The target is a pyridoxamine 5'-phosphate oxidase-like protein from Kineococcus.

Target sequence: MAVDDDGRPAGTPPEPPSEELLEFLLAALAQATDCVVPRRGLPLPFAVLEQPDGRHLHRFAGEMVRAQETARGWIREQPDVRMACVAWDGYLTLEGVRTDAVFVDGCDDGDGDGYVFVQRYVPAEGSRGPMVALGRPGLVRRSERLFDR

Starting nanobody (VHH), numbered sequentially along its chain: QVKLEESGGGLVQAGGSLRLSCAASERLSDYDAVAWFRQAPGAEREFVAVIDLYDGETYYADSVKGRFTISRDNAKVTVYLQMNNLKREDTAVYFCAVIRYGLPTRDPSLYDYWGQGTQVTVSS

Predicted complex (target, then binder):
């Protein structure tokens, strides 16, 4: 049996996101990807909420780091949130190679962690116009919850 | 859910070689990456190697680079760790693990399913 962080067997793997949360995060990531692929022209970051009356998107203006902080603070103040995420444009370093990427960080109203998914993107070969997705979306880390309910 | 079973461990002299196998109970087509980790007595679990099942790219811990090779069979049901020029510090229980959704990573907390481990002991 594999062992956990304390040298004991890893009896319970980390919980993956629920199917509903996965769909929510990947949909938001697709929206973020559309902002940069094929034409990069991005008013990021944004937040997406699932509440009893549906899904709502809200954009945050300003410097990228501050706008993300504002988004996270704003999410914490929203009522009846079932799922929430923040999307932004940044960079992913994978084994020493830095690549443009859009990110989504989100969680649901359960007890579990948040999750950060990414889609890398690059210019198409021989072109200055279109951006293209590099590879597939992927989970890159777990995160602190965006809200408590 | 996939089950993983490691094999190929044992006792080997320093400088020798072993090949570990990680057999999956089903094809790994729904998984993004497979990694090997190891844990020596009294130590934390340590990343060894990972293969990205999407594009075949491999990544290694500095301590094993050039000596260990991770690979997979064409059927995507078995992942191997070829270990050459073994040293005493390679003594550990070796575990394979898979990620269902994720880029290759050295972070064990992101791996969804783990094998039970196989002991490798390198004697002088």

All structures and binding outcomes here are computed predictions, not measurements.

## Round 1: D52A and Y59S

Where does the D52A/Y59S variant stand relative to the starting design? Behind it, in predicted binding.

In the binder's CDR2 loop, Asp52 forms a salt bridge with target Arg136, and Tyr59 rests against target Glu95. Alanine removes the charge and serine the ring, and the variant has no reliable modelled pose. Either loss could be responsible, and the starting design stays.

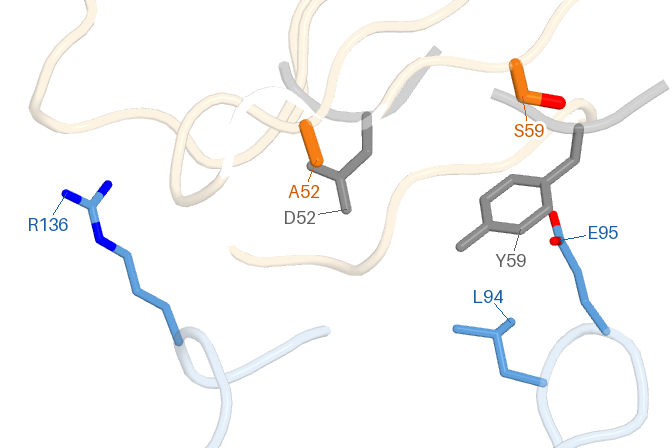
D52A and Y59S near target Leu94, Glu95 and Arg136, with old side chains in gray, new ones in orange and target residues in blue. Here and below, any dashes link polar atoms that lie close in one sampled model; a bond that most other predictions lack is treated as absent in the text.

## Round 2: Y54F and R106K

Does the Y54F/R106K variant lose affinity for the target? Yes, it is predicted to.

Binder Tyr54 in CDR2 lies against target Gly135 and Arg136, while Arg106 in CDR3 makes a salt bridge with target Glu95. Both mutations are conservative, yet the variant cannot be placed with confidence. Lysine keeps the charge but may pair less well than arginine's broad guanidinium group.

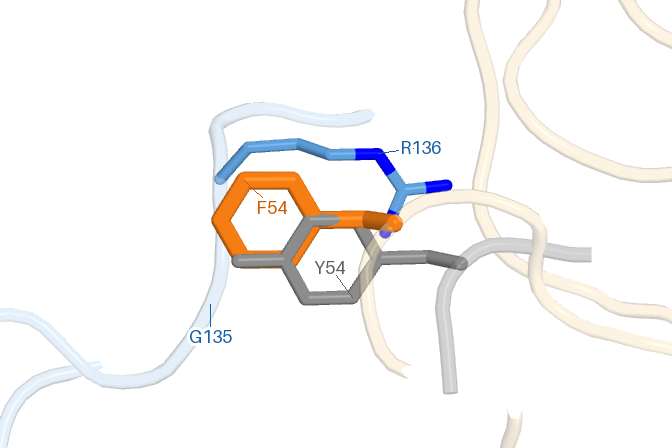
Y54F beside target Gly135 and Arg136.

## Round 3: Y101R and Y111F

Do Y101R and Y111F leave binding intact? No, they impair predicted binding.

In CDR3, Tyr101 leans on target Leu22, and Tyr111 only grazes target Pro13 and Pro14. The variant's contacts are uncertain. A charged arginine seems a poor partner for leucine, although its effect cannot be separated from that of Y111F.

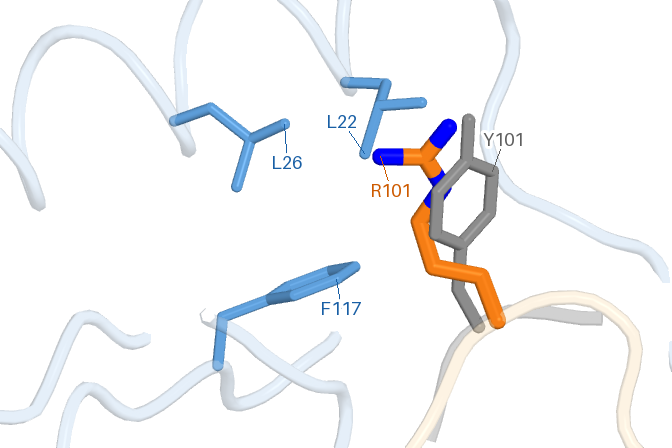
Y101R near target Leu22, Leu26 and Phe117.

## Round 4: Y101V and L110G

How is binding affected by Y101V and L110G? Negatively, according to the prediction.

Binder Tyr101 meets target Leu22, and Leu110, also in CDR3, covers target Leu139, Arg141 and Arg142. Valine has less reach than tyrosine and glycine has no side chain, so lost packing is a plausible cause. No dependable pose emerges to confirm it.

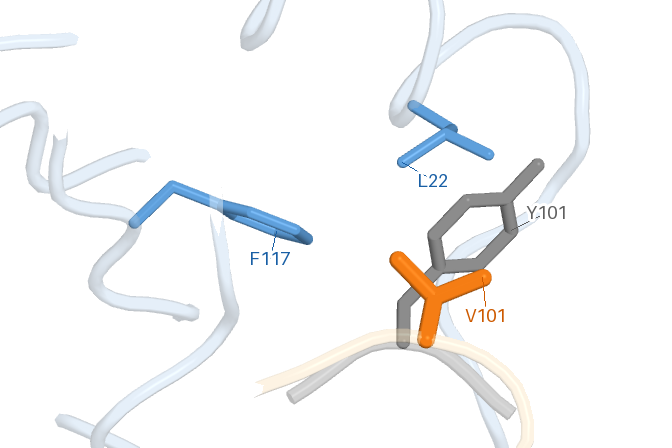
Y101V laid onto the earlier design's pose, near target Leu22 and Phe117.

## Round 5: Y59N and S109Y

If we introduce Y59N and S109Y, does binding go down? Yes, predicted binding drops.

Binder Tyr59 gives up the ring that meets target Glu95. In CDR3, Ser109, which brushes target Pro14 and Arg142, becomes much bulkier. Lost contact or crowding could explain the result, but the variant's placement is unresolved.

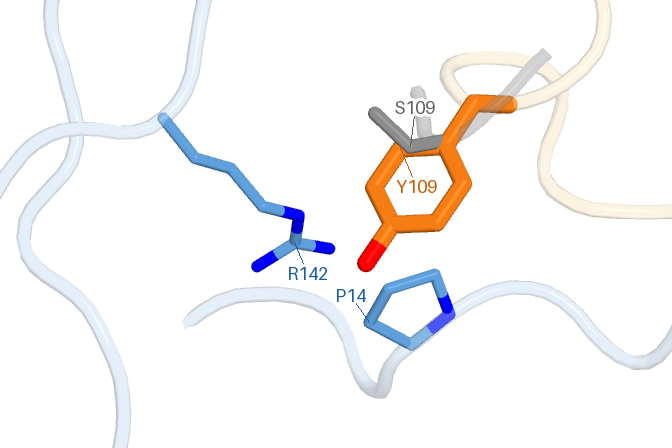
S109Y beside target Pro14 and Arg142.

## Round 6: L110V and D112N

Where does the L110V/D112N variant stand relative to the best design so far, still the starting one? Far ahead in predicted binding, and both mutations carry forward.

In CDR3, Val110 keeps leucine's contacts with target Leu139 and Arg141 but lets go of Arg142. Binder Asp112 only skims target Pro13, Pro14 and Pro16, whereas Asn112 settles against Pro16. The pose shifts: binder Tyr101 gains a backbone-to-backbone hydrogen bond with target Leu139, and binder Leu103 reaches target Arg136. A neutral amide may suit this proline-rich stretch, which includes target Glu15, better than a negative charge, though neither mutation is tested alone.

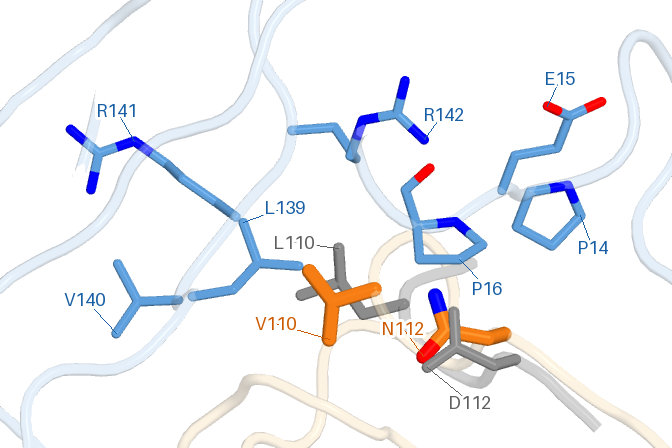
L110V and D112N with target Pro14 to Pro16 and Leu139 to Arg142.

## Round 7: Y54D and I99R

Does the Y54D/I99R variant lose affinity? Yes, the predicted loss is large.

Binder Tyr54 rests on target Arg136, while Ile99 in CDR3 has no consistent target contact. With both charged, no trustworthy pose is found. Aspartate might look like a natural partner for that arginine, so the contacts do not readily explain this result.

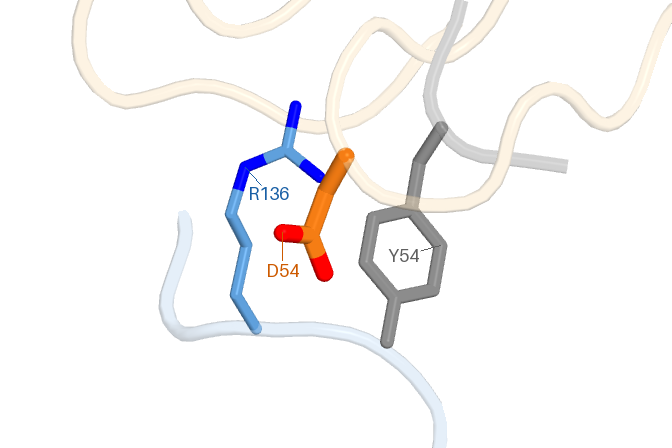
Y54D beside target Arg136.

## Round 8: I99L and D107Y

Do I99L and D107Y leave binding intact? Yes, and they are predicted to improve it, so both are kept.

In CDR3, Leu99 now lightly touches target Leu139, while Tyr107 loses aspartate's faint contact with target Val140 and Arg141. In CDR1, Tyr31 gains packing and a backbone hydrogen bond with target Arg136, as Asp32 loses its packing and salt bridge there. Binder Arg100 meets target Pro16, and binder Val110 leaves target Leu139. The benefit may be indirect, arising from rearranged loops.

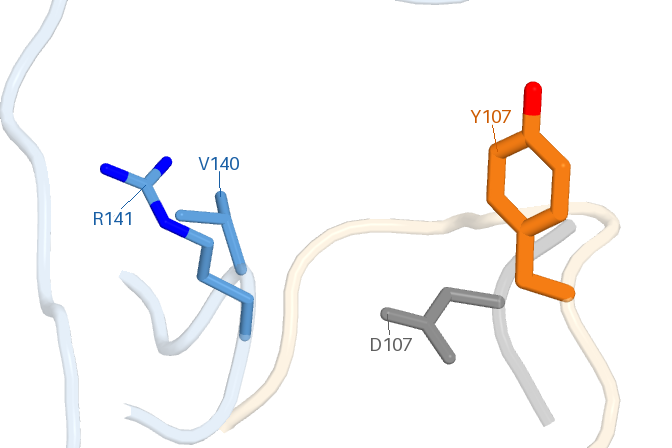
D107Y near target Val140 and Arg141.

## Round 9: D52H and R106V

How is binding affected by D52H and R106V? Very negatively, in the prediction.

These mutations remove the binder's side of the salt bridges from Asp52 to target Arg136 and from Arg106 to target Glu95. No convincing pose remains, which suggests that at least one of these charge pairs matters.

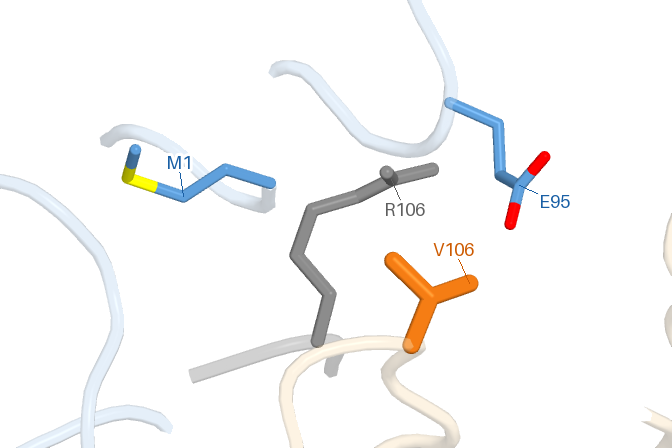
R106V near target Met1 and Glu95.

## Round 10: Y31D and G102F

If we introduce Y31D and G102F, does binding go down? Yes, predicted binding drops sharply.

Binder Tyr31 lies against target Arg136 and Pro137, and both it and Gly102 in CDR3 hydrogen-bond to that arginine through their backbones. The variant's pose is uncertain. Aspartate removes an aromatic surface, and phenylalanine may distort a close approach that glycine allows.

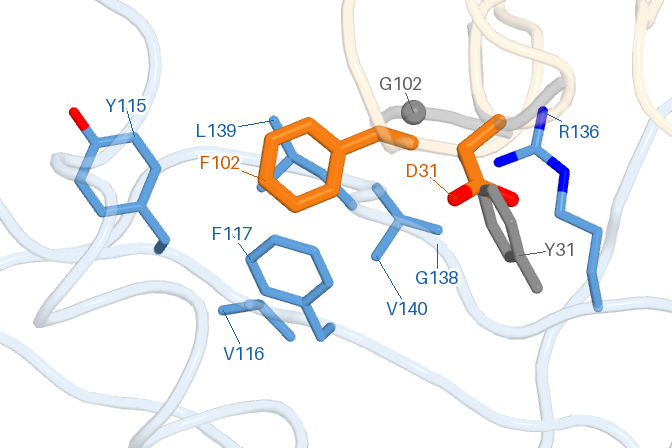
Y31D and G102F laid onto the earlier design's pose, near target Phe117, Arg136 and Leu139.

## Round 11: Y54G and V110L

Where does the Y54G/V110L variant stand relative to the best design so far? Ahead in predicted binding, and it takes over.

Binder Gly54 gives up tyrosine's contact with target Arg136, and the restored Leu110 sits on target Arg141 as valine does. The backbones of binder Asp30 and Asp32 gain hydrogen bonds to target Arg136, and binder Tyr101 reaches target Pro16. Removing the ring may let CDR1 close around Arg136, although V110L could also contribute.

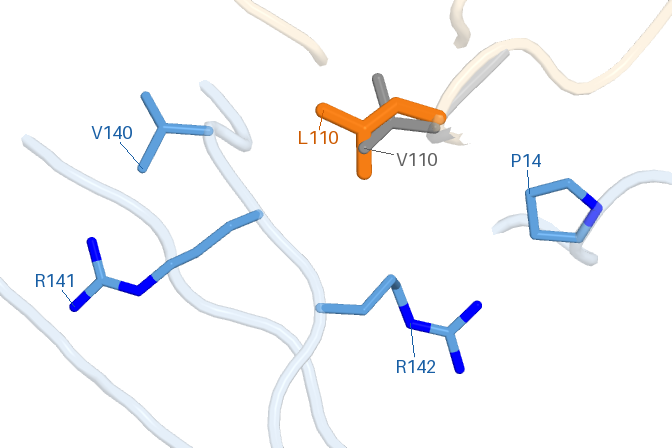
V110L beside target Pro14, Val140, Arg141 and Arg142.

## Round 12: G102F and L103F

Does the G102F/L103F variant lose affinity? Yes, its computed affinity falls steeply.

Binder Phe102 keeps glycine's backbone bond to target Arg136 and adds contact with target Pro14, Leu139 and Val140. Binder Phe103 still meets target Gly138 and Val140 and trades Arg136 for Val118 and Pro137, but loses leucine's backbone pairing with Leu139. In the shifted pose, binder Tyr31 and Tyr101 find new contacts, yet the backbones of binder residues 30 to 32 all release target Arg136. The added packing apparently cannot replace those hydrogen bonds.

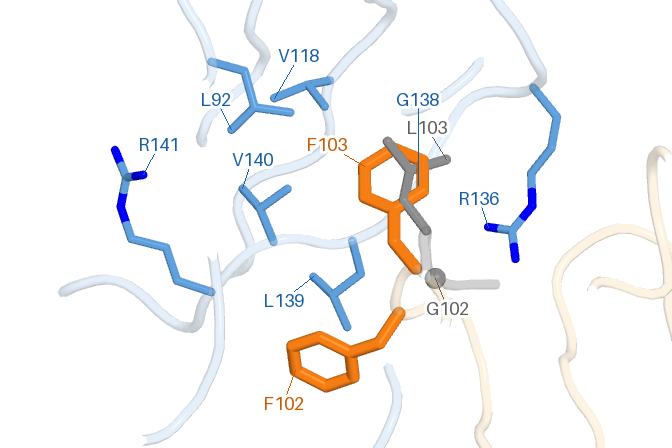
G102F and L103F with target Val118, Arg136 and Gly138 to Arg141.

## Round 13: Y31F and L110P

Do Y31F and L110P leave binding intact? No, they are expected to impair it severely.

Binder Tyr31 holds target Arg136 through packing and a backbone bond, and binder Leu110 rests on target Arg141. Phenylalanine could in principle keep tyrosine's contacts, so suspicion falls on proline, which constrains the CDR3 backbone. Without a reliable pose, this remains a guess.

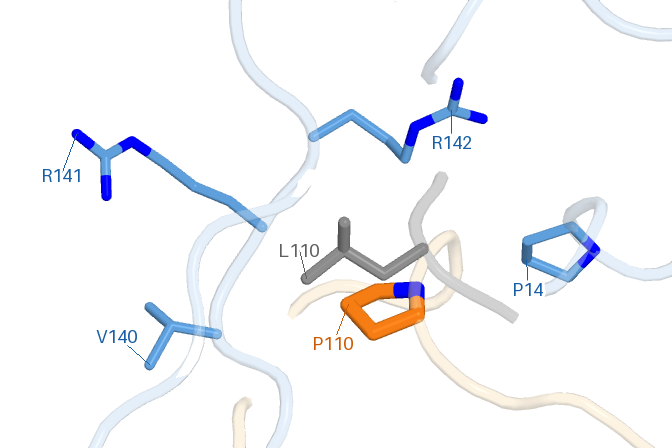
L110P near target Pro14, Val140, Arg141 and Arg142.

## Round 14: Y59F and L103W

How is binding affected by Y59F and L103W? Negatively, and by a wide predicted margin.

Binder Tyr59, against target Glu95, loses only its hydroxyl. Binder Leu103 fits among target Arg136, Gly138 and Val140 while pairing backbones with Leu139. Tryptophan may be too large for that arrangement, though the variant yields no clear complex to inspect.

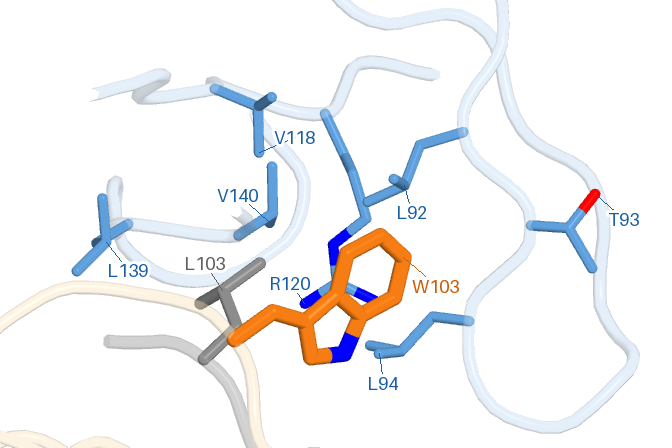
L103W laid onto the earlier design's pose, near target Leu92, Leu94, Val118 and Val140.

## Round 15: G54K and G102I

If we introduce G54K and G102I, does binding go down? Yes, modelled binding drops a long way.

Binder Gly54 has no stable target contact, and binder Gly102 bonds through its backbone to target Arg136. The variant finds no settled placement. Lysine could repel that arginine, while branched isoleucine could strain or crowd CDR3.

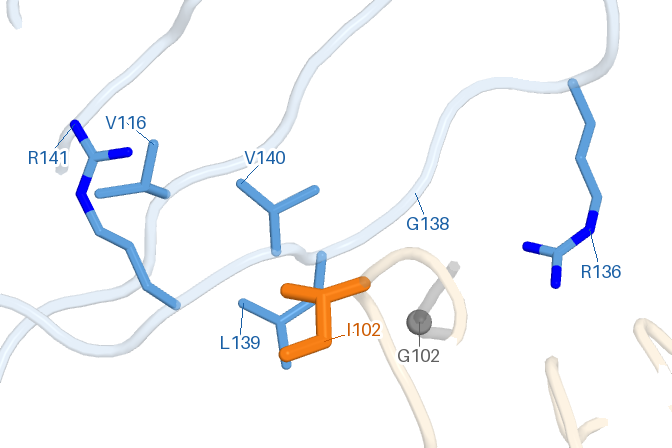
G102I laid onto the earlier design's pose, near target Arg136 and Gly138 to Arg141.

## Round 16: Y59K and N112Y

Where does the Y59K/N112Y variant stand relative to the best design so far? Far behind in predicted binding.

Binder Asn112 hydrogen-bonds to the backbone of target Pro14 and rests on Pro16, a fit that the longer tyrosine probably cannot copy. Lysine in place of binder Tyr59 might attract target Glu95, but no credible pose supports that idea.

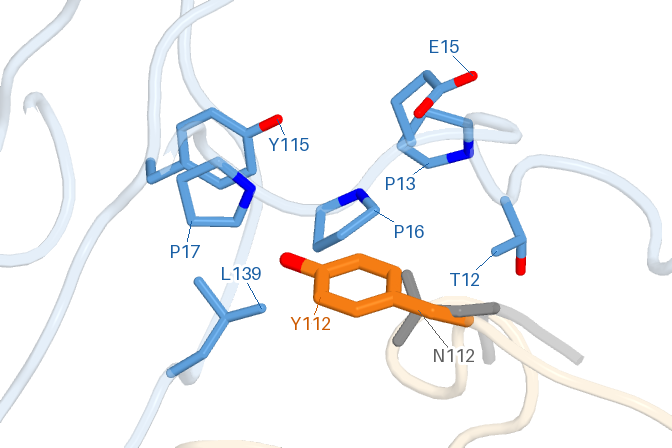
N112Y near target Pro13, Glu15, Pro16 and Pro17.

## Round 17: Y59H and Y111W

Does the Y59H/Y111W variant lose affinity? Yes, a large loss is predicted.

Binder His59 loses tyrosine's contact with target Glu95. Binder Tyr111 grazes target Pro13 and Pro14, and Trp111 only Pro13. As the pose moves, binder Tyr31 gains packing with target Leu26, and binder Asp52 with target Arg136. However, binder Asp30 loses its bond to Arg136, and binder Leu110 and Asn112 slip off target Arg141 and Pro16, respectively. These losses seem to outweigh the gains.

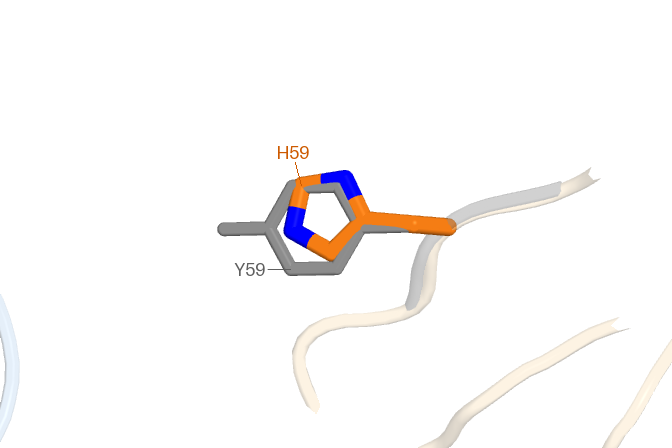
Y59H with the old binder laid onto the new pose and no target residue close enough to be drawn.

## Round 18: Y107D and P108F

Do Y107D and P108F leave binding intact? Yes, and predicted binding improves, so both are kept.

In CDR3, position 107 has no lasting target contact as either tyrosine or aspartate. Binder Pro108 has none either, but Phe108 lies against target Met1. An aromatic ring suits methionine's nonpolar side chain and may explain the gain, though the restored charge could also help.

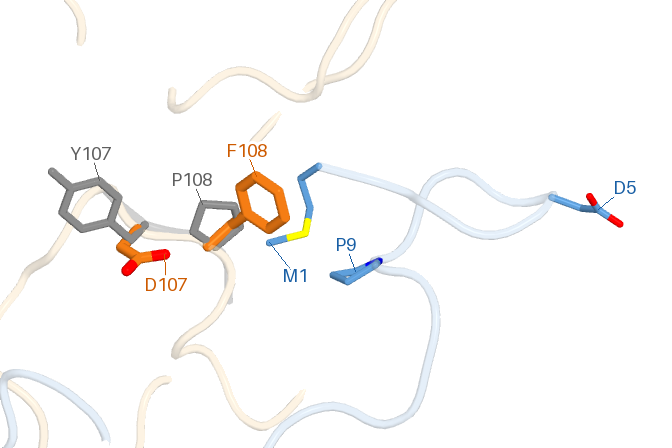
Y107D and P108F near target Met1, Asp5 and Pro9.

## The resulting design

The best design overall comes from round 18 and is predicted to bind far better than the start, with a confidently modelled interface. It carries Y54G, I99L, P108F and D112N, while positions 107 and 110 are back to their original residues.

Final sequence: QVKLEESGGGLVQAGGSLRLSCAASERLSDYDAVAWFRQAPGAEREFVAVIDLGDGETYYADSVKGRFTISRDNAKVTVYLQMNNLKREDTAVYFCAVLRYGLPTRDFSLYNYWGQGTQVTVSS

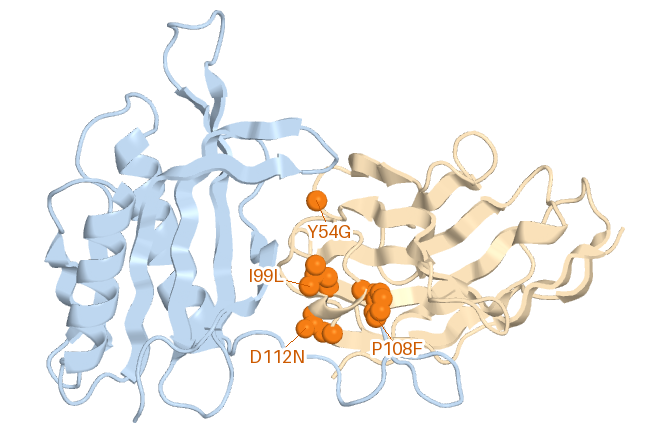
The whole final complex, with the target in pale blue, the binder in pale orange and side chains that differ from the start as orange spheres.

## What this target wants from a binder

The predictions favor a binder that surrounds target Arg136, using an acidic side chain at binder position 52 and the backbones of residues 30 to 32 and Gly102. Glycine at 54 may leave room for this. Binder Tyr101 and Leu103 pair with the backbone of target Leu139, the aromatic ring covering target Pro16, Pro17, Leu22 and Phe117 and the leucine fitting against target Gly138 and Val140.

Around this core, they favor binder Tyr59 and a positive Arg106 at target Glu95, leucine or valine at 110 against target Arg141, a small neutral amide at 112 beside target Pro14 and Pro16, and a ring at 108 on target Met1. Binder Arg100 and Tyr113 also meet Pro16, while framework Arg45, Phe95 and Trp114 hold the target's N-terminal loop.

The predictions disfavor variants that enlarge binder Gly102 or Leu103, replace Tyr31, Asp52, Tyr59, Tyr101 or Arg106, put a charge at 54, or place glycine or proline at 110. Because the mutations all come in pairs, each single-position preference remains an inference.